Antibody variants against an actinomycete cupin protein

The target was a cupin type-2 domain-containing protein from Actinomycetes. Its site spanned strands and adjoining loops, mixing nonpolar patches, exposed backbone and charged side chains.

Target sequence: MDIRRLEHENLTRAYGLDMKLLYPWDGMTAPFRGAWCVLRPGDASVAHAHHEHEIFIGMSGRAAVVAGGRRHEFAAGDIVFLRPGIEHHLFNDPRHGEDFAYYAIWWDQAMSAEFVAHETGEAGPA

Starting antibody Fv: VH: QVQLVQSGAEVKKPGASVKVSCKAFGYTFTIHYMHWVRQAPGQGLEWVGWIHPKAGGTNYAQKFQGRVTMTRDTSISTAYMELSRLRSDDTAVYYCARGNIYSVALDIWGQGTMVTVSS VL: DIQMTQSPSSVSASVGDRVTIACRASESIYDSLNWYQQRPGKAPQLLIYAADYLQSGVPSRFSGSGSGTDFTLTINSLQPEDFATYYCQQLYSSTRTFGGGTKLEIK

The two are predicted to dock like this:
């Protein structure tokens, strides 16, 4: 059993927010990658688009998720699914007065194929 | 009054560089994105790129990658676009425009800066 | 890059007319589309965002519609100040792309 905890002092500033990558897993392969993410009051994640599928899971606080020119509230307990290729960003309005924490999970065909090959004992795709 | 005020017109020779400034008034500069859009005489709008003033991250159109640099000075609420190795077809009006953090729309535009590249 | 095609490239109309302007994306952009107006000699101004939301201060005679690849800007009861060039812009991908523009002229 391996337990990972969000430790605010161990975050790295990247993409307009504080984050910690949870890859690689110690001695495990997984079909996805993940990160703890924290937006401080007034932070916006850098807008980007990518080929990976992505899910955000709200942990504490609230922020806006903005995709396709539409704004949605994103709070603790919410799950956001992002289609491949859609530009998105998050914004923690400074009037909220608290951190917004979420967990991001993303994957693509290569990660999935690599995981299947590992689980079946087959050589990886390349 | 929310507004963007750009630096004045520039005349440059081919091969030179130009740096256009854009000063923001009436809003928190670090919240919204800043975009740059150009328009050659008699032509349509062409997106150059954006910068996020707080994070400093940039995104450039492929056509300008390697020739454009976008920067900012948050202490004076000013964004900059520098275009190097100028060619005659870089002659255009260069606009800064605020990318609203929520709508993603270019909701406030500067007055434009004419850059003329001629031998 | 996602290509945006506007049609027509120009249109002549009279005050009071209803005008429609089309914009087509080379692939689905869902509702990630903005419309801008540019009067001669002026900077562009935002009209509509997210395909059909009217920007604050824009007259209600302007409306947007569409999703996916096909979008329309409609001007009901054309006014003299509406003679301008209109641009669509996609914002689905990281790269922004404008349409070629539609010039609206007095007949």
């Amino acid at each position: 059993m391996d337990i990972r905890r969000l430790e605010h002092e161990n975050l790295t500033r990247a993409y307009g927010l504080d984050m910690k990558l949870l890859y690689p897993w110690d001695g495990m392969t997984a079909p996805f990658r993940g990160a703890w993410c924290v937006l401080r009051p007034g932070d916006a994640s850098v807008a980007h688009a990518h080929h990976e599928h992505e899910i955000f899971i709200g942990m504490s606080g609230r922020a806006a998720v903005v995709a396709g020119g539409r704004r949605h509230e994103f709070a603790a307990g919410d799950i956001v699914f992002l289609r491949p290729g859609i530009e998105h960003h998050l914004f923690n309005d400074p009037r909220h007065g608290e951190d917004f924490a979420y967990y991001a999970i993303w994957w693509d065909q290569a990660m999935s194929a690599e995981f299947v090959a590992h689980e079946t004992g087959e050589a990886g795709p390349a | 009054q929310v507004q963007l005020v750009q630096s004045g017109a520039e005349v440059k020779k081919p091969g030179a560089s130009v740096k256009v400034s854009c000063k923001a008034f009436g809003y928190t500069f670090t919240i919204h994105y800043m975009h740059w859009v150009r328009q050659a005489p008699g032509q349509g709008l062409e997106w150059v790129g954006w910068i996020h003033p707080k994070a400093g991250g940039t995104n450039y159109a492929q056509k300008f990658q390697g020739r454009v640099t976008m920067t900012r000075d948050t202490s004076i609420s000013t964004a900059y676009m520098e275009l190097s190795r100028l060619r005659s077809d870089d002659t255009a009006v260069y606009y800064c425009a605020r990318g609203n953090i929520y709508s993603v729309a270019l909701d406030i535009w500067g007055q434009g800066t004419m850059v003329t590249v001629s031998s | 890059d996602i290509q945006m095609t506007q049609s027509p490239s120009s249109v002549s109309a009279s005050v009071g007319d209803r005008v429609t302007i089309a914009c087509r994306a080379s692939e689905s952009i869902y509702d990630s589309l903005n419309w801008y107006q540019q009067r001669p000699g002026k900077a562009p101004q935002l009209l509509i965002y997210a395909a059909d939301y009217l920007q604050s201060g824009v007259p209600s005679r302007f409306s947007g519609s569409g999703s996916g690849t096909d979008f329309t800007l409609t001007i009901n009861s054309l006014q003299p100040e509406d003679f301008a060039t209109y641009y669509c812009q996609q914002l689905y991908s990281s790269t922004r792309t404008f349409g070629g523009g539609t010039k609206l002229e007095i007949k």

All structures and binding outcomes here were computed, and none was measured experimentally. Numbering runs sequentially along each chain, and each design was compared with the best so far, called the incumbent.

The first design changed light-chain arginine 96 to tyrosine in CDR-L3, where the arginine formed a salt bridge with target Glu87. In terms of predicted binding, the swap was a large step backward from the incumbent. The variant could not be placed reliably on the target, plausibly because a neutral ring could not replace the charge pairing.

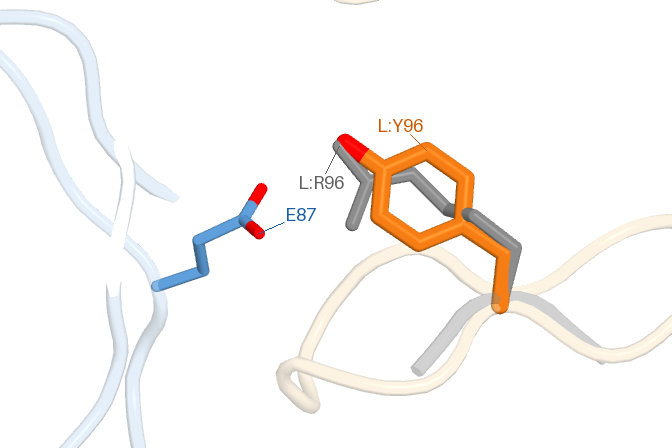
Light-chain arginine 96 to tyrosine is overlaid on the earlier pose near target Glu87, with the old side chain gray, the new one orange and target residues blue. Throughout, dashed lines are the polar contacts of just the one model drawn; some don't hold up in repeat predictions, and the text doesn't count them.

The next swap was light-chain tyrosine 30 to aspartate, replacing a CDR-L1 ring that lay against target Arg83. It produced much weaker modelled binding. No dependable pose emerged. Although aspartate could in principle pair with arginine, the result suggested that the ring's reach and broad surface mattered more.

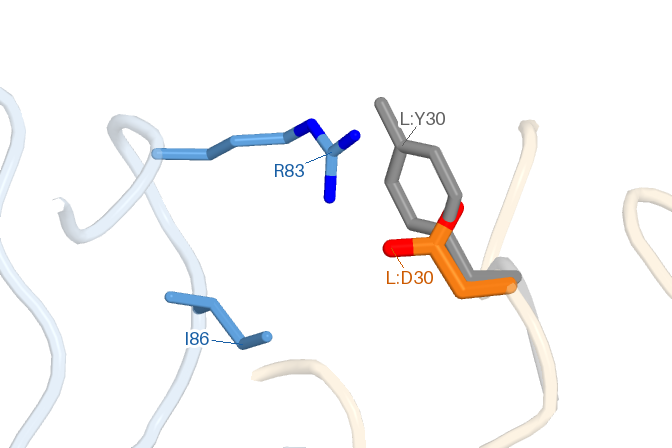
Light-chain tyrosine 30 to aspartate is overlaid on the earlier pose near target Arg83 and Ile86.

In CDR-H3, heavy-chain tyrosine 102 to isoleucine replaced a residue that rested on target Ala64, Arg71 and Phe91 and hydrogen-bonded to Asp93. Predicted binding went down sharply. The new contacts were uncertain, but a shorter, branched side chain probably could not span this patch, and it offered no hydroxyl.

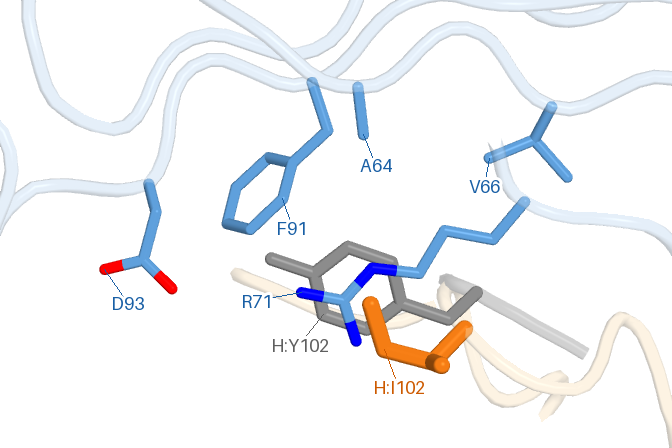
Heavy-chain tyrosine 102 to isoleucine is overlaid on the earlier pose near target Ala64, Arg71, Phe91 and Asp93.

Beside that position came heavy-chain isoleucine 101 to tyrosine. The isoleucine nestled against target Ala44, His89 and Phe91, and its backbone hydrogen-bonded to His89. According to the prediction, the swap made the antibody far worse at holding the target. Its placement was unresolved, perhaps because the ring was too bulky for the space.

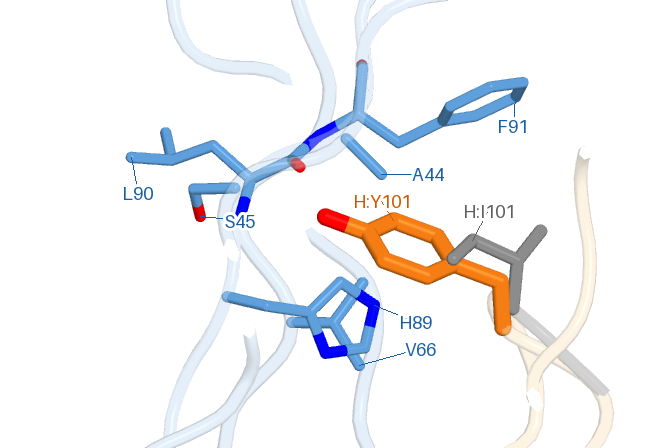
Heavy-chain isoleucine 101 to tyrosine is overlaid on the earlier pose near target Ala44, His89 and Phe91.

Light-chain serine 94 to alanine removed a CDR-L3 hydroxyl that hydrogen-bonded to the backbone of target Ala49. The swap pushed predicted binding neither up nor down appreciably, and the incumbent stayed. Alanine only grazed target Ala49 and Glu87, while heavy-chain Lys54 met target Gly42 and left the like-charged Arg13. The serine's hydrogen bond appeared dispensable.

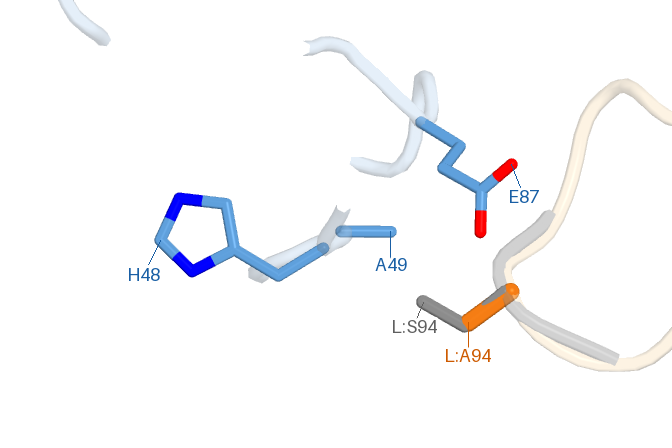
Light-chain serine 94 to alanine is shown with target His48, Ala49 and Glu87.

Heavy-chain alanine 55 to phenylalanine enlarged a CDR-H2 residue that lightly brushed target Gly16 and Val46. For computed binding, this was a major setback from the incumbent. No trustworthy arrangement was found, and the loop may have lacked room for a ring so near the target.

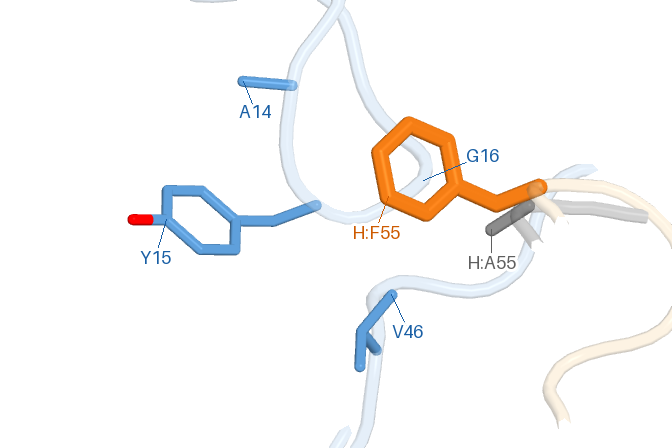
Heavy-chain alanine 55 to phenylalanine is shown with target Ala14, Tyr15, Gly16 and Val46.

Light-chain arginine 96 to proline again replaced the salt-bridge partner of target Glu87. What it produced was far weaker predicted binding, with no reliable pose. Proline might have distorted the loop, but loss of the positive charge was the explanation it shared with tyrosine.

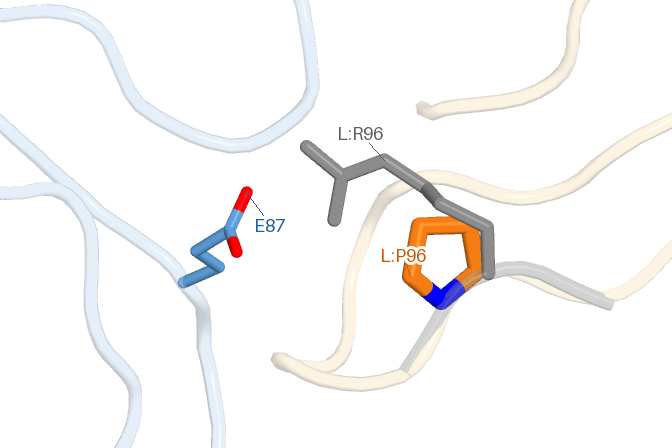
Light-chain arginine 96 to proline is overlaid on the earlier pose near target Glu87.

Heavy-chain tyrosine 102 to histidine put a smaller ring where tyrosine had contacted target Ala64, Arg71, Phe91 and Asp93. Modelled binding fell steeply, and the complex was poorly defined. Aromatic character alone seemed insufficient, since histidine is shorter and more polar than tyrosine.

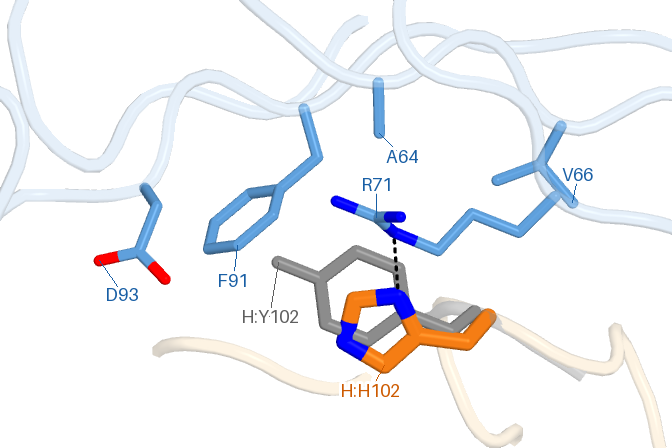
Heavy-chain tyrosine 102 to histidine is shown with target Ala64, Arg71, Phe91 and Asp93.

Light-chain serine 94 to valine placed a branched, nonpolar group where serine had bonded to the backbone of target Ala49. The antibody was predicted to be about as good at holding the target, so the starting design remained the incumbent. Valine lay against target His48, Ala49 and Glu87. Together with alanine, it suggested a position tolerant of small side chains.

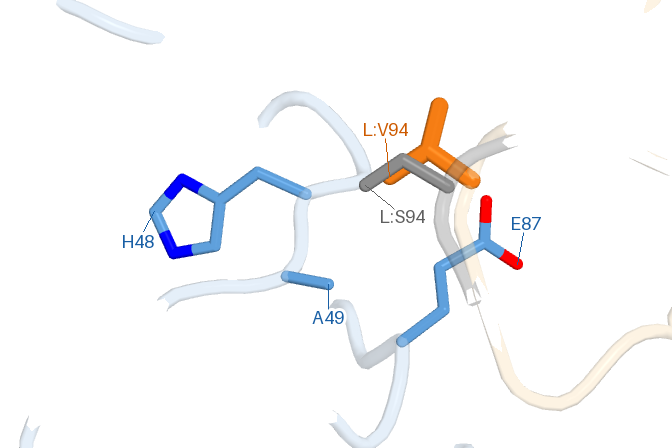
Light-chain serine 94 to valine is shown with target His48, Ala49 and Glu87.

Heavy-chain glycine 57 to aspartate added a side chain at a CDR-H2 position that had no consistent target contact. The swap pushed predicted binding upward, and this design became the incumbent. Aspartate rested against target Val46 without forming a salt bridge, so the gain may have come from added contact surface or a less flexible loop.

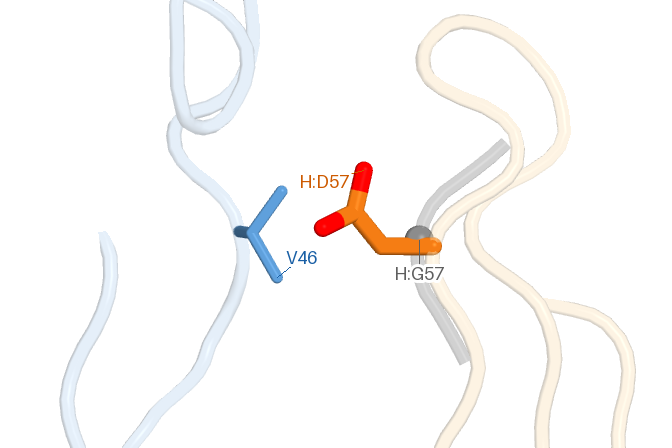
Heavy-chain glycine 57 to aspartate is shown with target Val46.

On that background, heavy-chain isoleucine 101 to arginine replaced a residue that touched target His89 and Phe91 and retained its backbone bond to His89. In terms of expected binding, the design fell far behind the incumbent. It could not be positioned with confidence. Like tyrosine, arginine was probably too large and polar for a spot suited to a compact hydrophobic group.

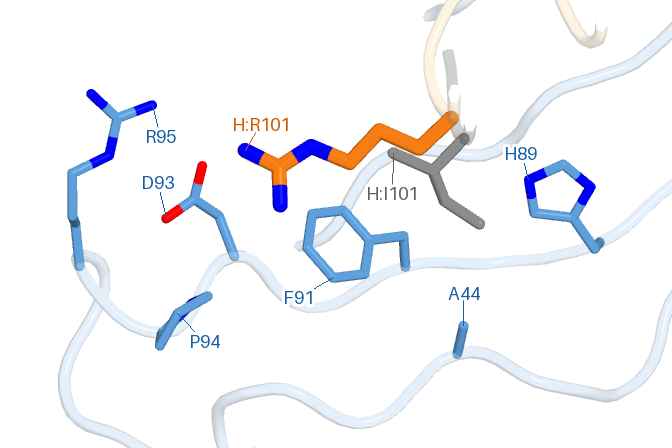
Heavy-chain isoleucine 101 to arginine is overlaid on the earlier pose near target Ala44, His89, Phe91 and Asp93.

In CDR-L2, light-chain tyrosine 53 to glutamate replaced a residue that leaned on target Arg70 and hydrogen-bonded to it. The swap produced tighter predicted binding and was carried forward. Glutamate formed a salt bridge with Arg70, which also gained a hydrogen bond to the backbone of light-chain Ala50 but lost its packing against light-chain Asp31. Heavy-chain Ile101 regained contact with target Ala44. Charge pairing apparently suited this arginine better than a ring did.

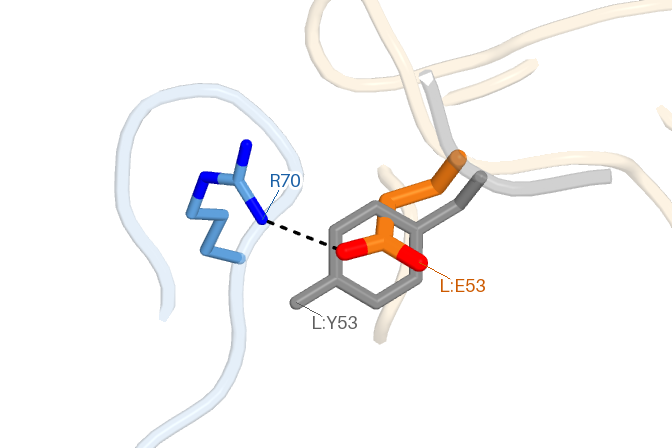
Light-chain tyrosine 53 to glutamate is shown with target Arg70.

Heavy-chain tyrosine 102 to methionine put a flexible chain in place of the ring that reached target Ala64, Arg71, Phe91 and Asp93. Computed binding went down, and the incumbent stood. Methionine still touched Ala64 and Arg71 but lost the Phe91 contact and the Asp93 hydrogen bond, so it seemed to do only part of tyrosine's work.

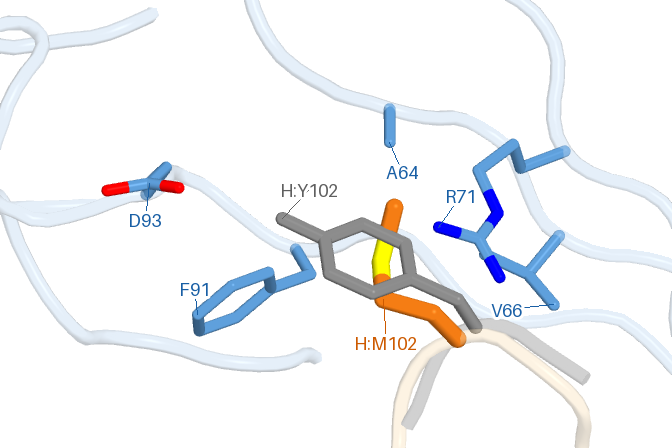
Heavy-chain tyrosine 102 to methionine is shown with target Ala64, Arg71, Phe91 and Asp93.

Heavy-chain serine 103 to glycine removed a CDR-H3 side chain at a position that only skimmed target Gly69. According to the prediction, the antibody became much worse at holding the target, and its pose was uncertain. So slight a contact did not explain the loss, although glycine may have loosened the loop.

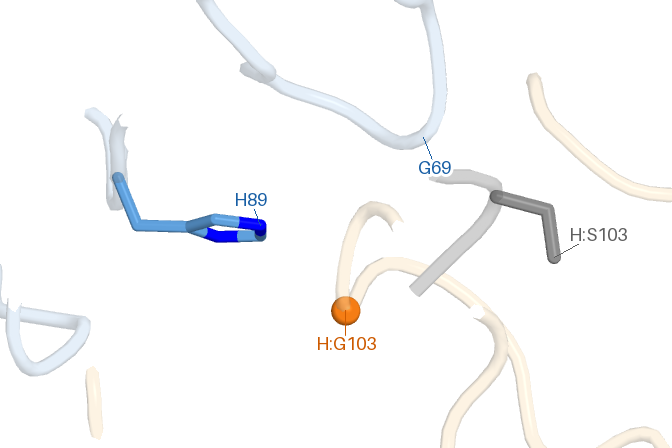
Heavy-chain serine 103 to glycine is overlaid on the earlier pose near target Gly69 and His89.

Heavy-chain valine 104 to serine put a smaller, polar residue where valine had pressed against target Gly69. The swap pushed modelled binding upward and was kept. Serine made only glancing contact with target Val66, Gly69 and His89, while light-chain Ser32 gained packing and a hydrogen bond to the backbone of target Gly68. Reduced bulk may have let that target loop settle against the light chain.

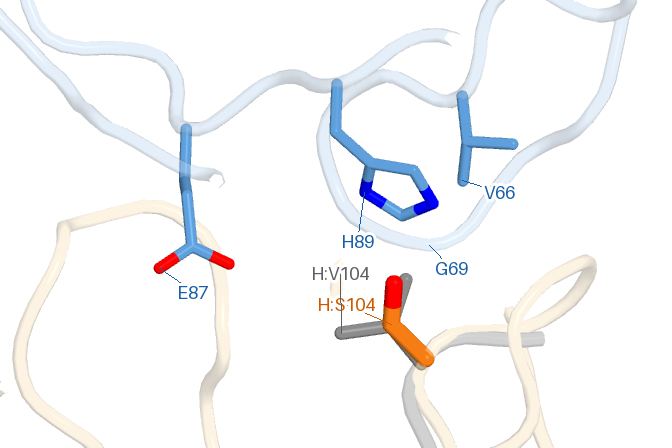
Heavy-chain valine 104 to serine is shown with target Val66, Gly69, Glu87 and His89.

The best design overall combined heavy-chain glycine 57 to aspartate, light-chain tyrosine 53 to glutamate and heavy-chain valine 104 to serine. Its predicted binding was far better than that of the start, and its interface was modelled with moderate confidence.

Final antibody Fv: VH: QVQLVQSGAEVKKPGASVKVSCKAFGYTFTIHYMHWVRQAPGQGLEWVGWIHPKAGDTNYAQKFQGRVTMTRDTSISTAYMELSRLRSDDTAVYYCARGNIYSSALDIWGQGTMVTVSS VL: DIQMTQSPSSVSASVGDRVTIACRASESIYDSLNWYQQRPGKAPQLLIYAADELQSGVPSRFSGSGSGTDFTLTINSLQPEDFATYYCQQLYSSTRTFGGGTKLEIK

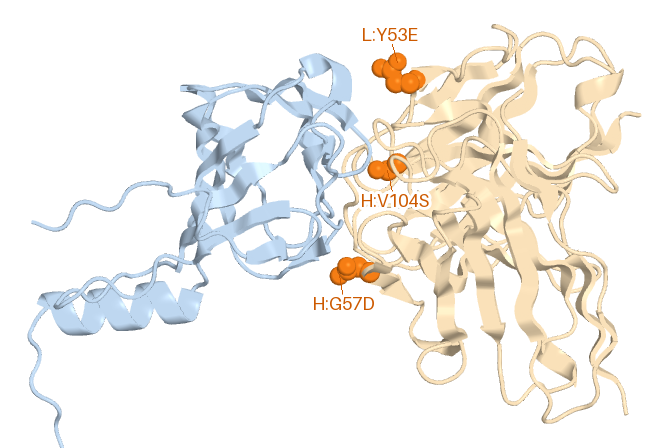
The whole final complex is shown with the target pale blue, the antibody pale orange and side chains that differ from the start as orange spheres.

Overall, the predictions favored a compact hydrophobic residue, heavy-chain Ile101, against target Ala44, His89 and Phe91, with the ring and hydroxyl of heavy-chain Tyr102 reaching target Phe91 and Asp93. They favored a positive light-chain Arg96 opposite target Glu87 and an acidic light-chain Glu53 opposite target Arg70, but an aromatic light-chain Tyr30 against target Arg83. Aspartate was preferred at heavy-chain position 57 and serine at 104, while light-chain position 94 accepted serine, alanine or valine. They disfavored added bulk at heavy-chain positions 55 and 101, glycine at heavy-chain position 103, and every tested replacement of heavy-chain Tyr102 or light-chain Tyr30 and Arg96.